Side-chain substitutions in a minibinder against a Methyloceanibacter surface antigen domain

The site posed two chemical problems: pairing with an exposed strand edge, which needs backbone hydrogen bonds, and covering a neighbouring helix on which hydrophobic and acidic side chains lie together. The target was a surface antigen domain-containing protein from Methyloceanibacter sp., and the binder had 77 residues. All structures and binding effects described here were computed, and none was measured in a laboratory.

Target sequence: MAAASEGQQLGLSELKARLDQSDRVAAVQALDLALSELGDGVTLVWQRPERGLVGRIKPVSAFRDDKSRVCRHVVYSLALGAYQRQIEGVACREPNGSWSLG

Starting binder: MKILKNRGLAVELPDGDIVSFEAIFVEEKDGKVYVDVVTNNPEKARKHKSLFARIIRRLLKGKDVVIDEIISEEDLQ

Modelled complex:
């Protein structure tokens, strides 16, 4: 039995091809919620059960970059059926209130 | 009055507990939106009530949110 980090991983383009517009809206909303409202170490879980879609977003630290933007390290995963992709990255808050993955 | 649902959201706390929540609209009065919260874990939802209120506020585009009742999913059979 494989560990979660060893789950089946497919290319990002295959996963995107299976997402509809409402999935993408939900994902963007979930990312905004997690980065804006959750403390480090708290995971937002969001899912579309009718789609078999589960996303997990965990902010893990915060810092300011060279432009004094507030930035957060984030672990984000998306699972669709048997397929899973996990990304570790940095998101920074723009002046307009949005988050830009960097 | 409308029933407001934020289906499919949960928070996993650092201790590993997963707390689901669904907001049900009760009323909007004097610029505040009153909701009930249905959850799998009422104890943790009450302990972290301010977090869930902030999340629901953001879902409602910044409207001030008051959580009236916290209701166990088990009680809604």
């Amino acid at each position: 039995m494989a560990a979660a980090s060893e789950g089946q991983q497919l290319g990002l383009s295959e996963l995107k091809a299976r997402l509809d517009q409402s999935d993408r809206v939900a994902a963007v909303q979930a990312l905004d919620l997690a980065l804006s409202e959750l403390g480090d170490g708290v995971t937002l879980v969001w899912q579309r059960p009718e789609r078999g879609l589960v996303g997990r977003i965990k902010p893990v630290s915060a810092f300011r970059d060279d432009k004094s933007r507030v930035c957060r390290h984030v672990v984000y995963s998306l699972a669709l059926g048997a397929y899973q992709r996990q990304i570790e990255g940095v998101a920074c808050r723009e002046p307009n209130g949005s988050w830009s993955l960097g | 009055m409308k029933i407001l649902k934020n289906r499919g959201l949960a928070v996993e706390l650092p201790d590993g507990d997963i707390v689901s929540f669904e907001a049900i609209f009760v009323e909007e009065k004097d610029g505040k939106v009153y909701v009930d919260v249905v959850t799998n874990n009422p104890e943790k939802a009450r302990k972290h009530k301010s977090l869930f209120a902030r999340i629901i506020r953001r879902l409602l585009k910044g409207k001030d949110v008051v959580i009236d009742e916290i209701i166990s999913e088990e009680d809604l059979q």

In the starting model, binder Gly8, Ala10 and Glu12 formed backbone hydrogen bonds with target Gln47, Val45 and Thr43, respectively, while the binder's first helix lay against target Leu33 and Glu37. Each variant was made from, and compared with, the best design so far, called the parent sequence.

The first variant was E12I/R57E/R58Y. Binder Glu12 had formed a salt bridge with target Arg56, and Arg57 had no steady contact. Arg58 had bridged to target Asp32 and Glu37, hydrogen-bonded to Ser36 and rested on Leu33, close to the like charge of Arg93. Predicted binding moved downward. Ile12 lay against target Thr43 and Val45, and Tyr58 hydrogen-bonded to Asp32, but these contacts probably did not compensate for the lost salt bridges.

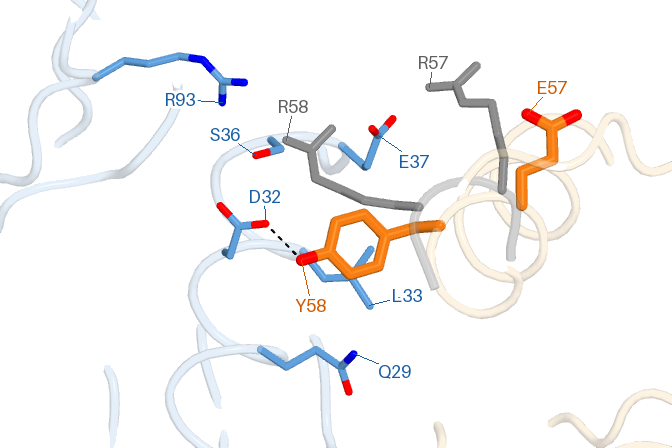
R58Y and R57E near target Asp32, Leu33, Glu37 and Arg93, with old side chains gray, new ones orange and target residues blue. Only one of the repeated predictions is pictured each time, with dashes for its possible hydrogen bonds; the text follows the consensus of the predictions, so the two can differ.

L9Q/V11M/P14T altered binder Leu9, which lay against target Trp46, Val11, which grazed the target strand, and Pro14, which rested on target Val42. Modelled binding came out much weaker, with no reliable placement of the binder. A polar glutamine may have suited the tryptophan poorly, though no contacts were available to support this.

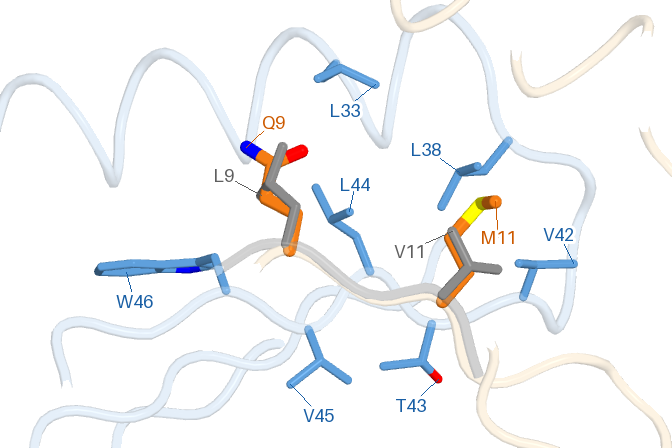
L9Q and V11M near target Val42, Leu44 and Trp46.

G8N/V11M/L51R changed the binder's backbone partner of target Gln47, along with Val11 and Leu51, the latter only brushing target Glu37 and Leu38. The predicted interaction was far weaker than the parent's. The new side chains reached target Gln47 and Pro49, Val42, and Leu38, respectively, yet binder Arg54 lost its hydrogen bond to the Glu37 backbone. Added bulk may have shifted the binder helix.

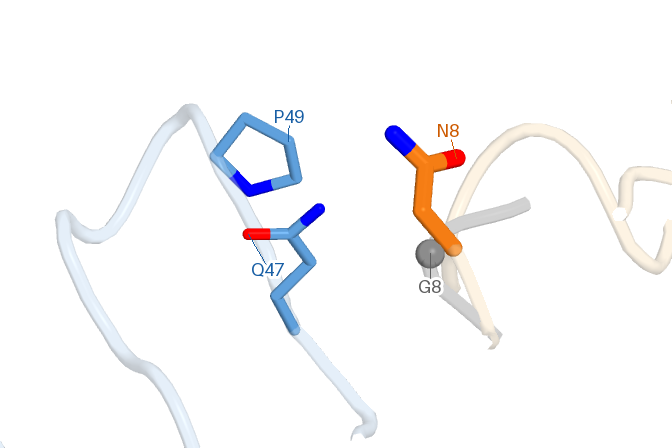
G8N beside target Gln47 and Pro49.

R7Y/R58E/L59T replaced binder Arg7, marginally in contact with target Gln47, the salt-bridging Arg58, and Leu59, which lay on target Gln29 and Leu33. The binder appeared in the model to bind far less tightly, and its position was uncertain. Repulsion of Glu58 by target Asp32 and Glu37 was a plausible contributor.

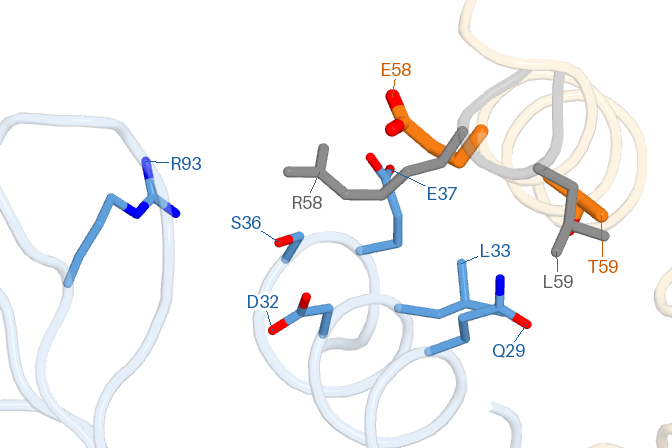
R58E and L59T near target Gln29, Asp32, Leu33 and Glu37.

G8N/A10V/I55W enlarged two strand-pairing binder residues and Ile55, which sat on target Leu33. Computed binding fell sharply, and no dependable complex emerged. Tryptophan may have been too large for the space between the helices, but its effect was not isolated.

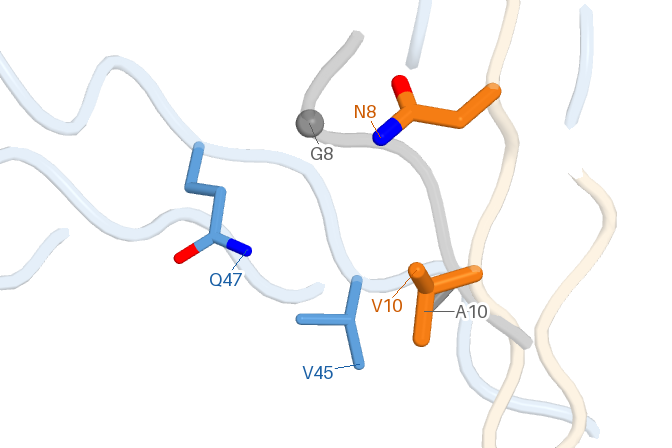
A10V and G8N beside target Val45 and Gln47.

L9I/R58Y/L59H changed the binder residues resting on target Trp46, the acidic pair and Leu33. Predicted binding came out weaker than for the parent sequence. Ile9 and His59 made only glancing contacts, and Tyr58 hydrogen-bonded to target Asp32 without engaging Glu37. Looser packing and the missing salt bridges could both have contributed.

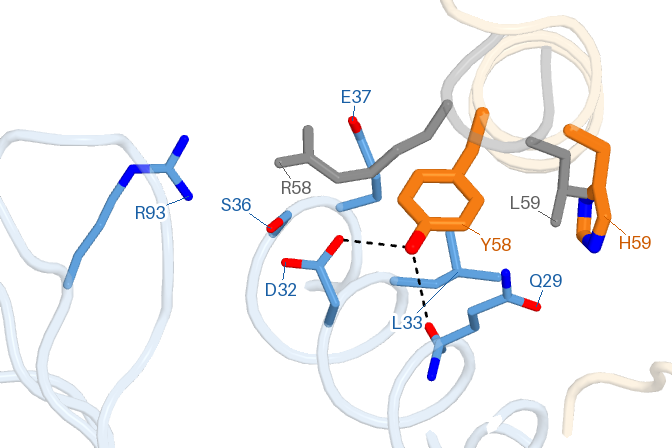
R58Y and L59H near target Asp32, Leu33 and Glu37.

L51A/I55V/R58H shortened three binder helix side chains that had faced target Leu38, Leu33 and the acidic pair. The modelled interaction was much weaker, and the binder could not be placed with confidence. Trimming two hydrophobic residues together may have left the helix too little packing surface.

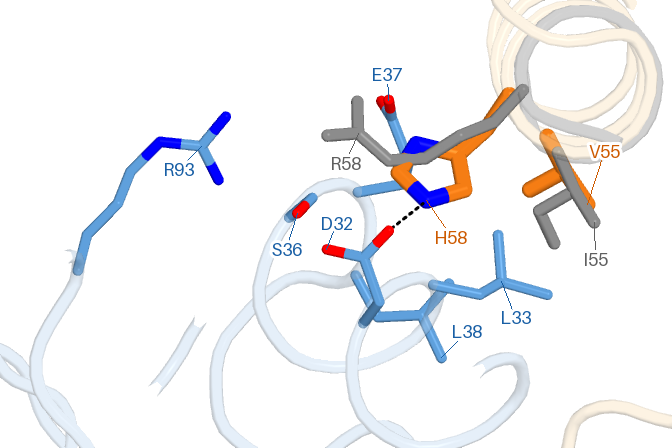
R58H and I55V near target Asp32, Leu33, Glu37 and Leu38.

L13F/V33A/R58H combined the replacement of binder Arg58 with changes at binder Leu13 and Val33, neither of which steadily touched the target. The binder was predicted to bind more tightly, and this variant became the parent sequence. His58 hydrogen-bonded to target Asp32 and Glu37 and lay against Leu33. Binder Pro14 gained contact with target Gly41, while Leu59 loosened from Leu33. Histidine may have satisfied both acids without placing a full positive charge near target Arg93. However, R58H had also been in the preceding variant, and Phe13 and Ala33, still away from the target, could have acted through the fold.

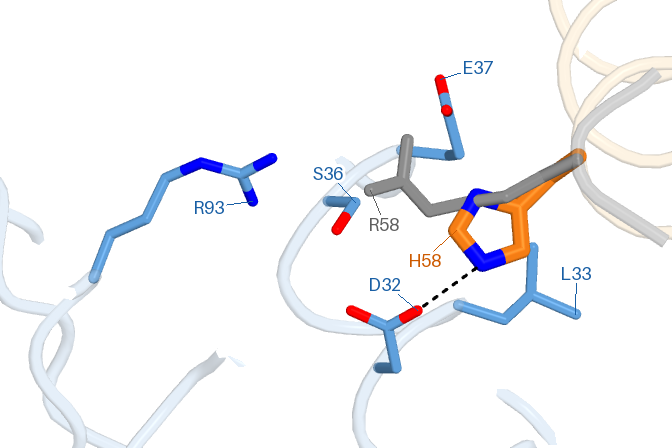
R58H near target Asp32, Leu33, Glu37 and Arg93.

L9F/A10G/R54H altered binder Leu9 on target Trp46, Ala10 opposite target Val45, and Arg54, which held both the side chain and backbone of target Glu37. Predicted binding moved steeply downward from the new parent. Phe9 reached target Leu33, Leu44 and Trp46, and Gly10 kept its backbone bond, but His54 scarcely met Glu37. The loss of that double attachment, or a more flexible strand, probably outweighed the extra packing.

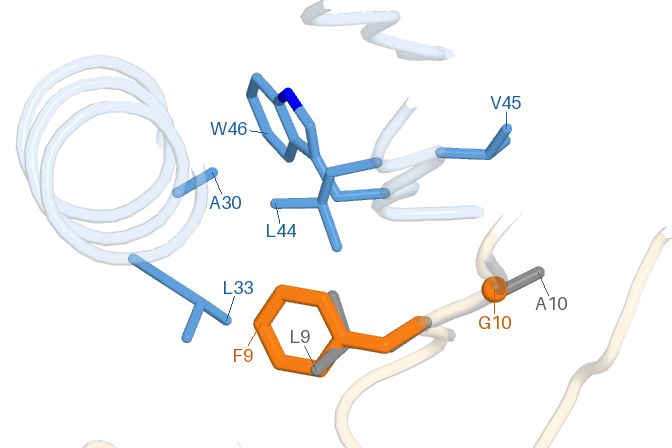
L9F and A10G near target Leu33, Leu44, Val45 and Trp46.

R7Q/A10E/L51Y replaced binder Ala10, paired with target Val45, and the lightly engaged Arg7 and Leu51. Modelled binding came out weaker. Gln7 remained peripheral, Glu10 kept the backbone bond and leaned on Val45, and Tyr51 lay on target Leu38. These contacts did not explain the decline.

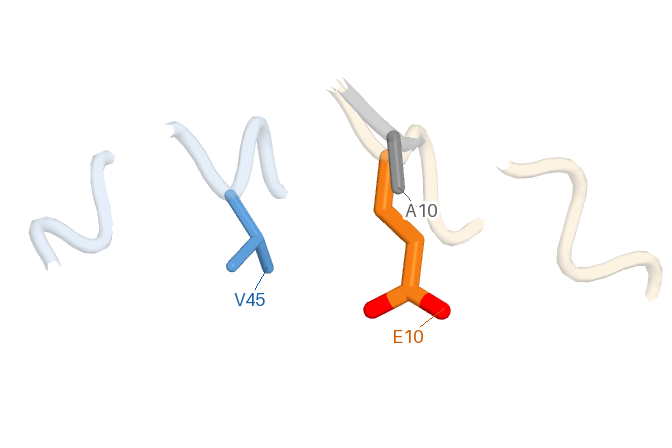
A10E beside target Val45.

G8N/L9I/L59T changed the binder's partners of target Gln47 and Trp46, plus Leu59, by now barely in reach of target Leu33. The predicted interaction roughly matched the parent's, and the parent was kept. Asn8 added contact with target Gln47 and Pro49, Ile9 stayed on Trp46, and binder Leu51 settled on target Leu38. Thr59 made no steady contact, suggesting that this position mattered little in this background.

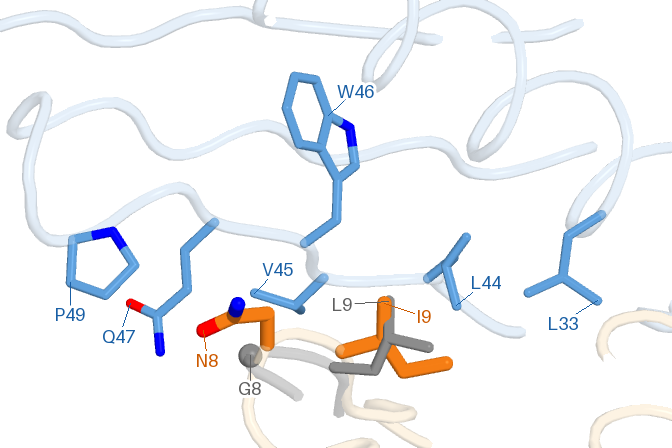
G8N and L9I near target Trp46, Gln47 and Pro49.

V11I/L51E/R54L replaced binder Val11, which grazed target Val42 and Thr43, together with Leu51 and Arg54, both beside target Glu37. The model indicated much looser binding. Ile11 reached target Leu38, but Glu51 had no steady partner and Leu54 only brushed Glu37. Removing a positive charge and adding a negative one near this glutamate was probably unfavourable.

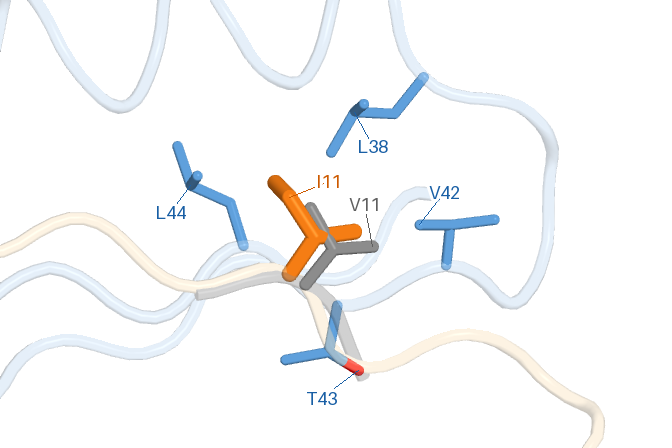
V11I near target Leu38, Val42, Thr43 and Leu44.

E12Y/R54Y/H58T exchanged the binder's polar partners of target Arg56, Glu37 and Asp32. Computed binding dropped steeply, with no trustworthy arrangement of the two chains. Losing charge pairing on the strand and helix at once was a likely cause.

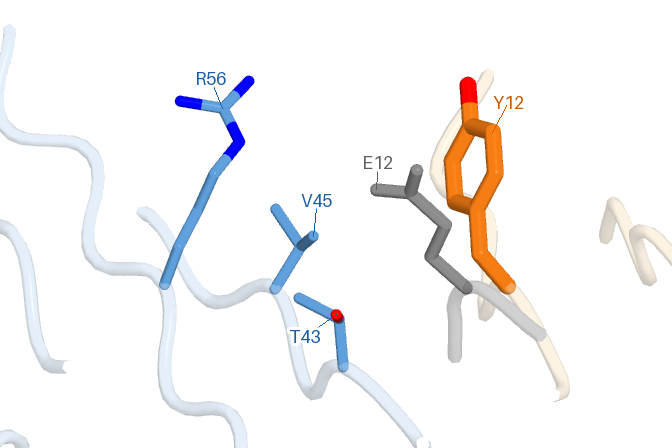
E12Y near target Thr43, Val45 and Arg56.

G8N/P14L/L59W altered binder Gly8 opposite target Gln47, Pro14 on target Gly41, and the marginal Leu59. Predicted binding came out far weaker. Asn8 and Leu14 kept the same partners and Trp59 found none, so the contacts offered little explanation. Proline may have been holding its loop in shape.

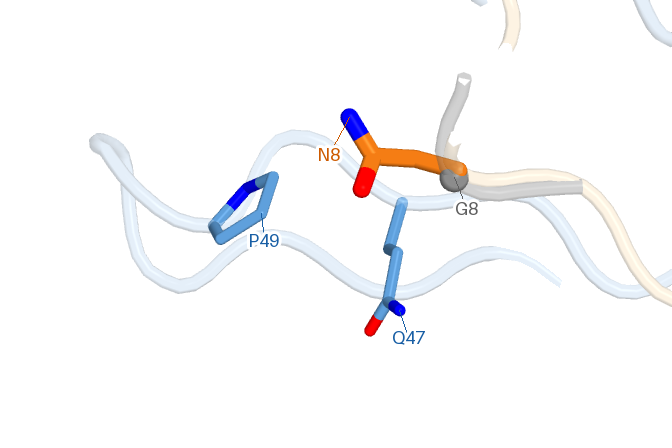
G8N beside target Gln47 and Pro49.

E12D/L51D/H58F changed binder Glu12, bridged to target Arg56, Leu51 near target Glu37, and His58, bonded to both helix acids. The modelled interaction was much weaker than the parent's. Asp12 retained the salt bridge, and binder Phe13 gained contact with target Val42. Phe58 covered the same residues as histidine but could not hydrogen-bond to them, and Asp51 made no steady contact. Unsatisfied acids and added negative charge may both have been costly.

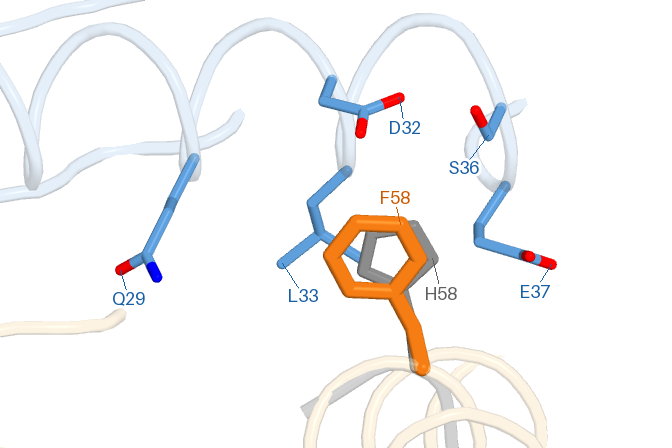
H58F near target Asp32, Leu33 and Glu37.

R7K/G8N/E69K changed binder Arg7 and Gly8, both next to target Gln47, and Glu69, which had no steady contact. The binder appeared in the prediction to bind more tightly, and the substitutions were kept. Lys7 remained peripheral and Lys69 made no steady contact, while Asn8 preserved the backbone bond and added packing against Gln47. Binder Arg57 gained a salt bridge with target Glu37. Either new contact could have helped, although the mixed results of earlier G8N variants argued against crediting asparagine alone.

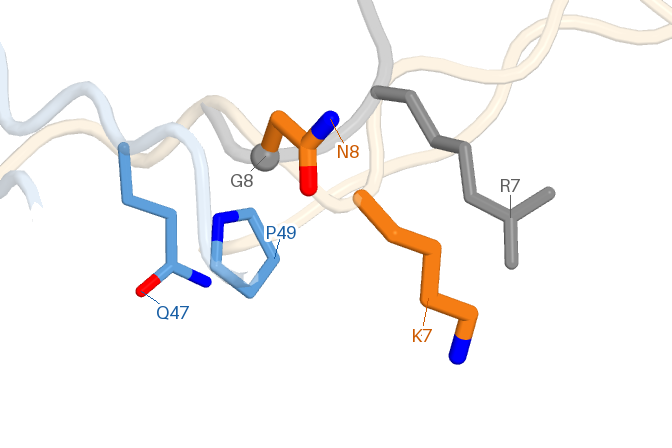
G8N and R7K beside target Gln47 and Pro49.

This variant was the best overall, differing from the start by R7K/G8N/L13F/V33A/R58H/E69K. Its interface was modelled with confidence, and its predicted binding was far stronger than that of the starting design.

Final binder: MKILKNKNLAVEFPDGDIVSFEAIFVEEKDGKAYVDVVTNNPEKARKHKSLFARIIRHLLKGKDVVIDKIISEEDLQ

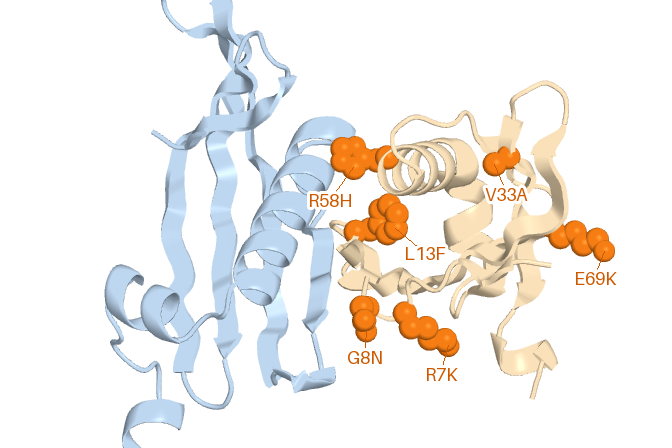
The whole final complex, with the target pale blue, the binder pale orange and side chains that differ from the start as orange spheres.

The predictions favoured a binder that paired with the target strand through the backbone of positions 8, 10 and 12. The preferred side chains were asparagine or glycine at 8, alanine at 10 and an acid at 12 facing target Arg56, with an aliphatic residue at 9 against target Trp46. On the binder helix, they favoured Ile55 on target Leu33 and Leu38, Arg54 and Arg57 at target Glu37, and a compact hydrogen-bonding histidine at 58 between Glu37 and Asp32. Every variant that replaced binder Val11, Pro14, Leu51, Arg54 or Ile55 fared worse, although substitutions were never tested singly. The predictions argued against acidic residues at 51 or 58, and against trading polar partners of the target's charges for hydrophobic contact.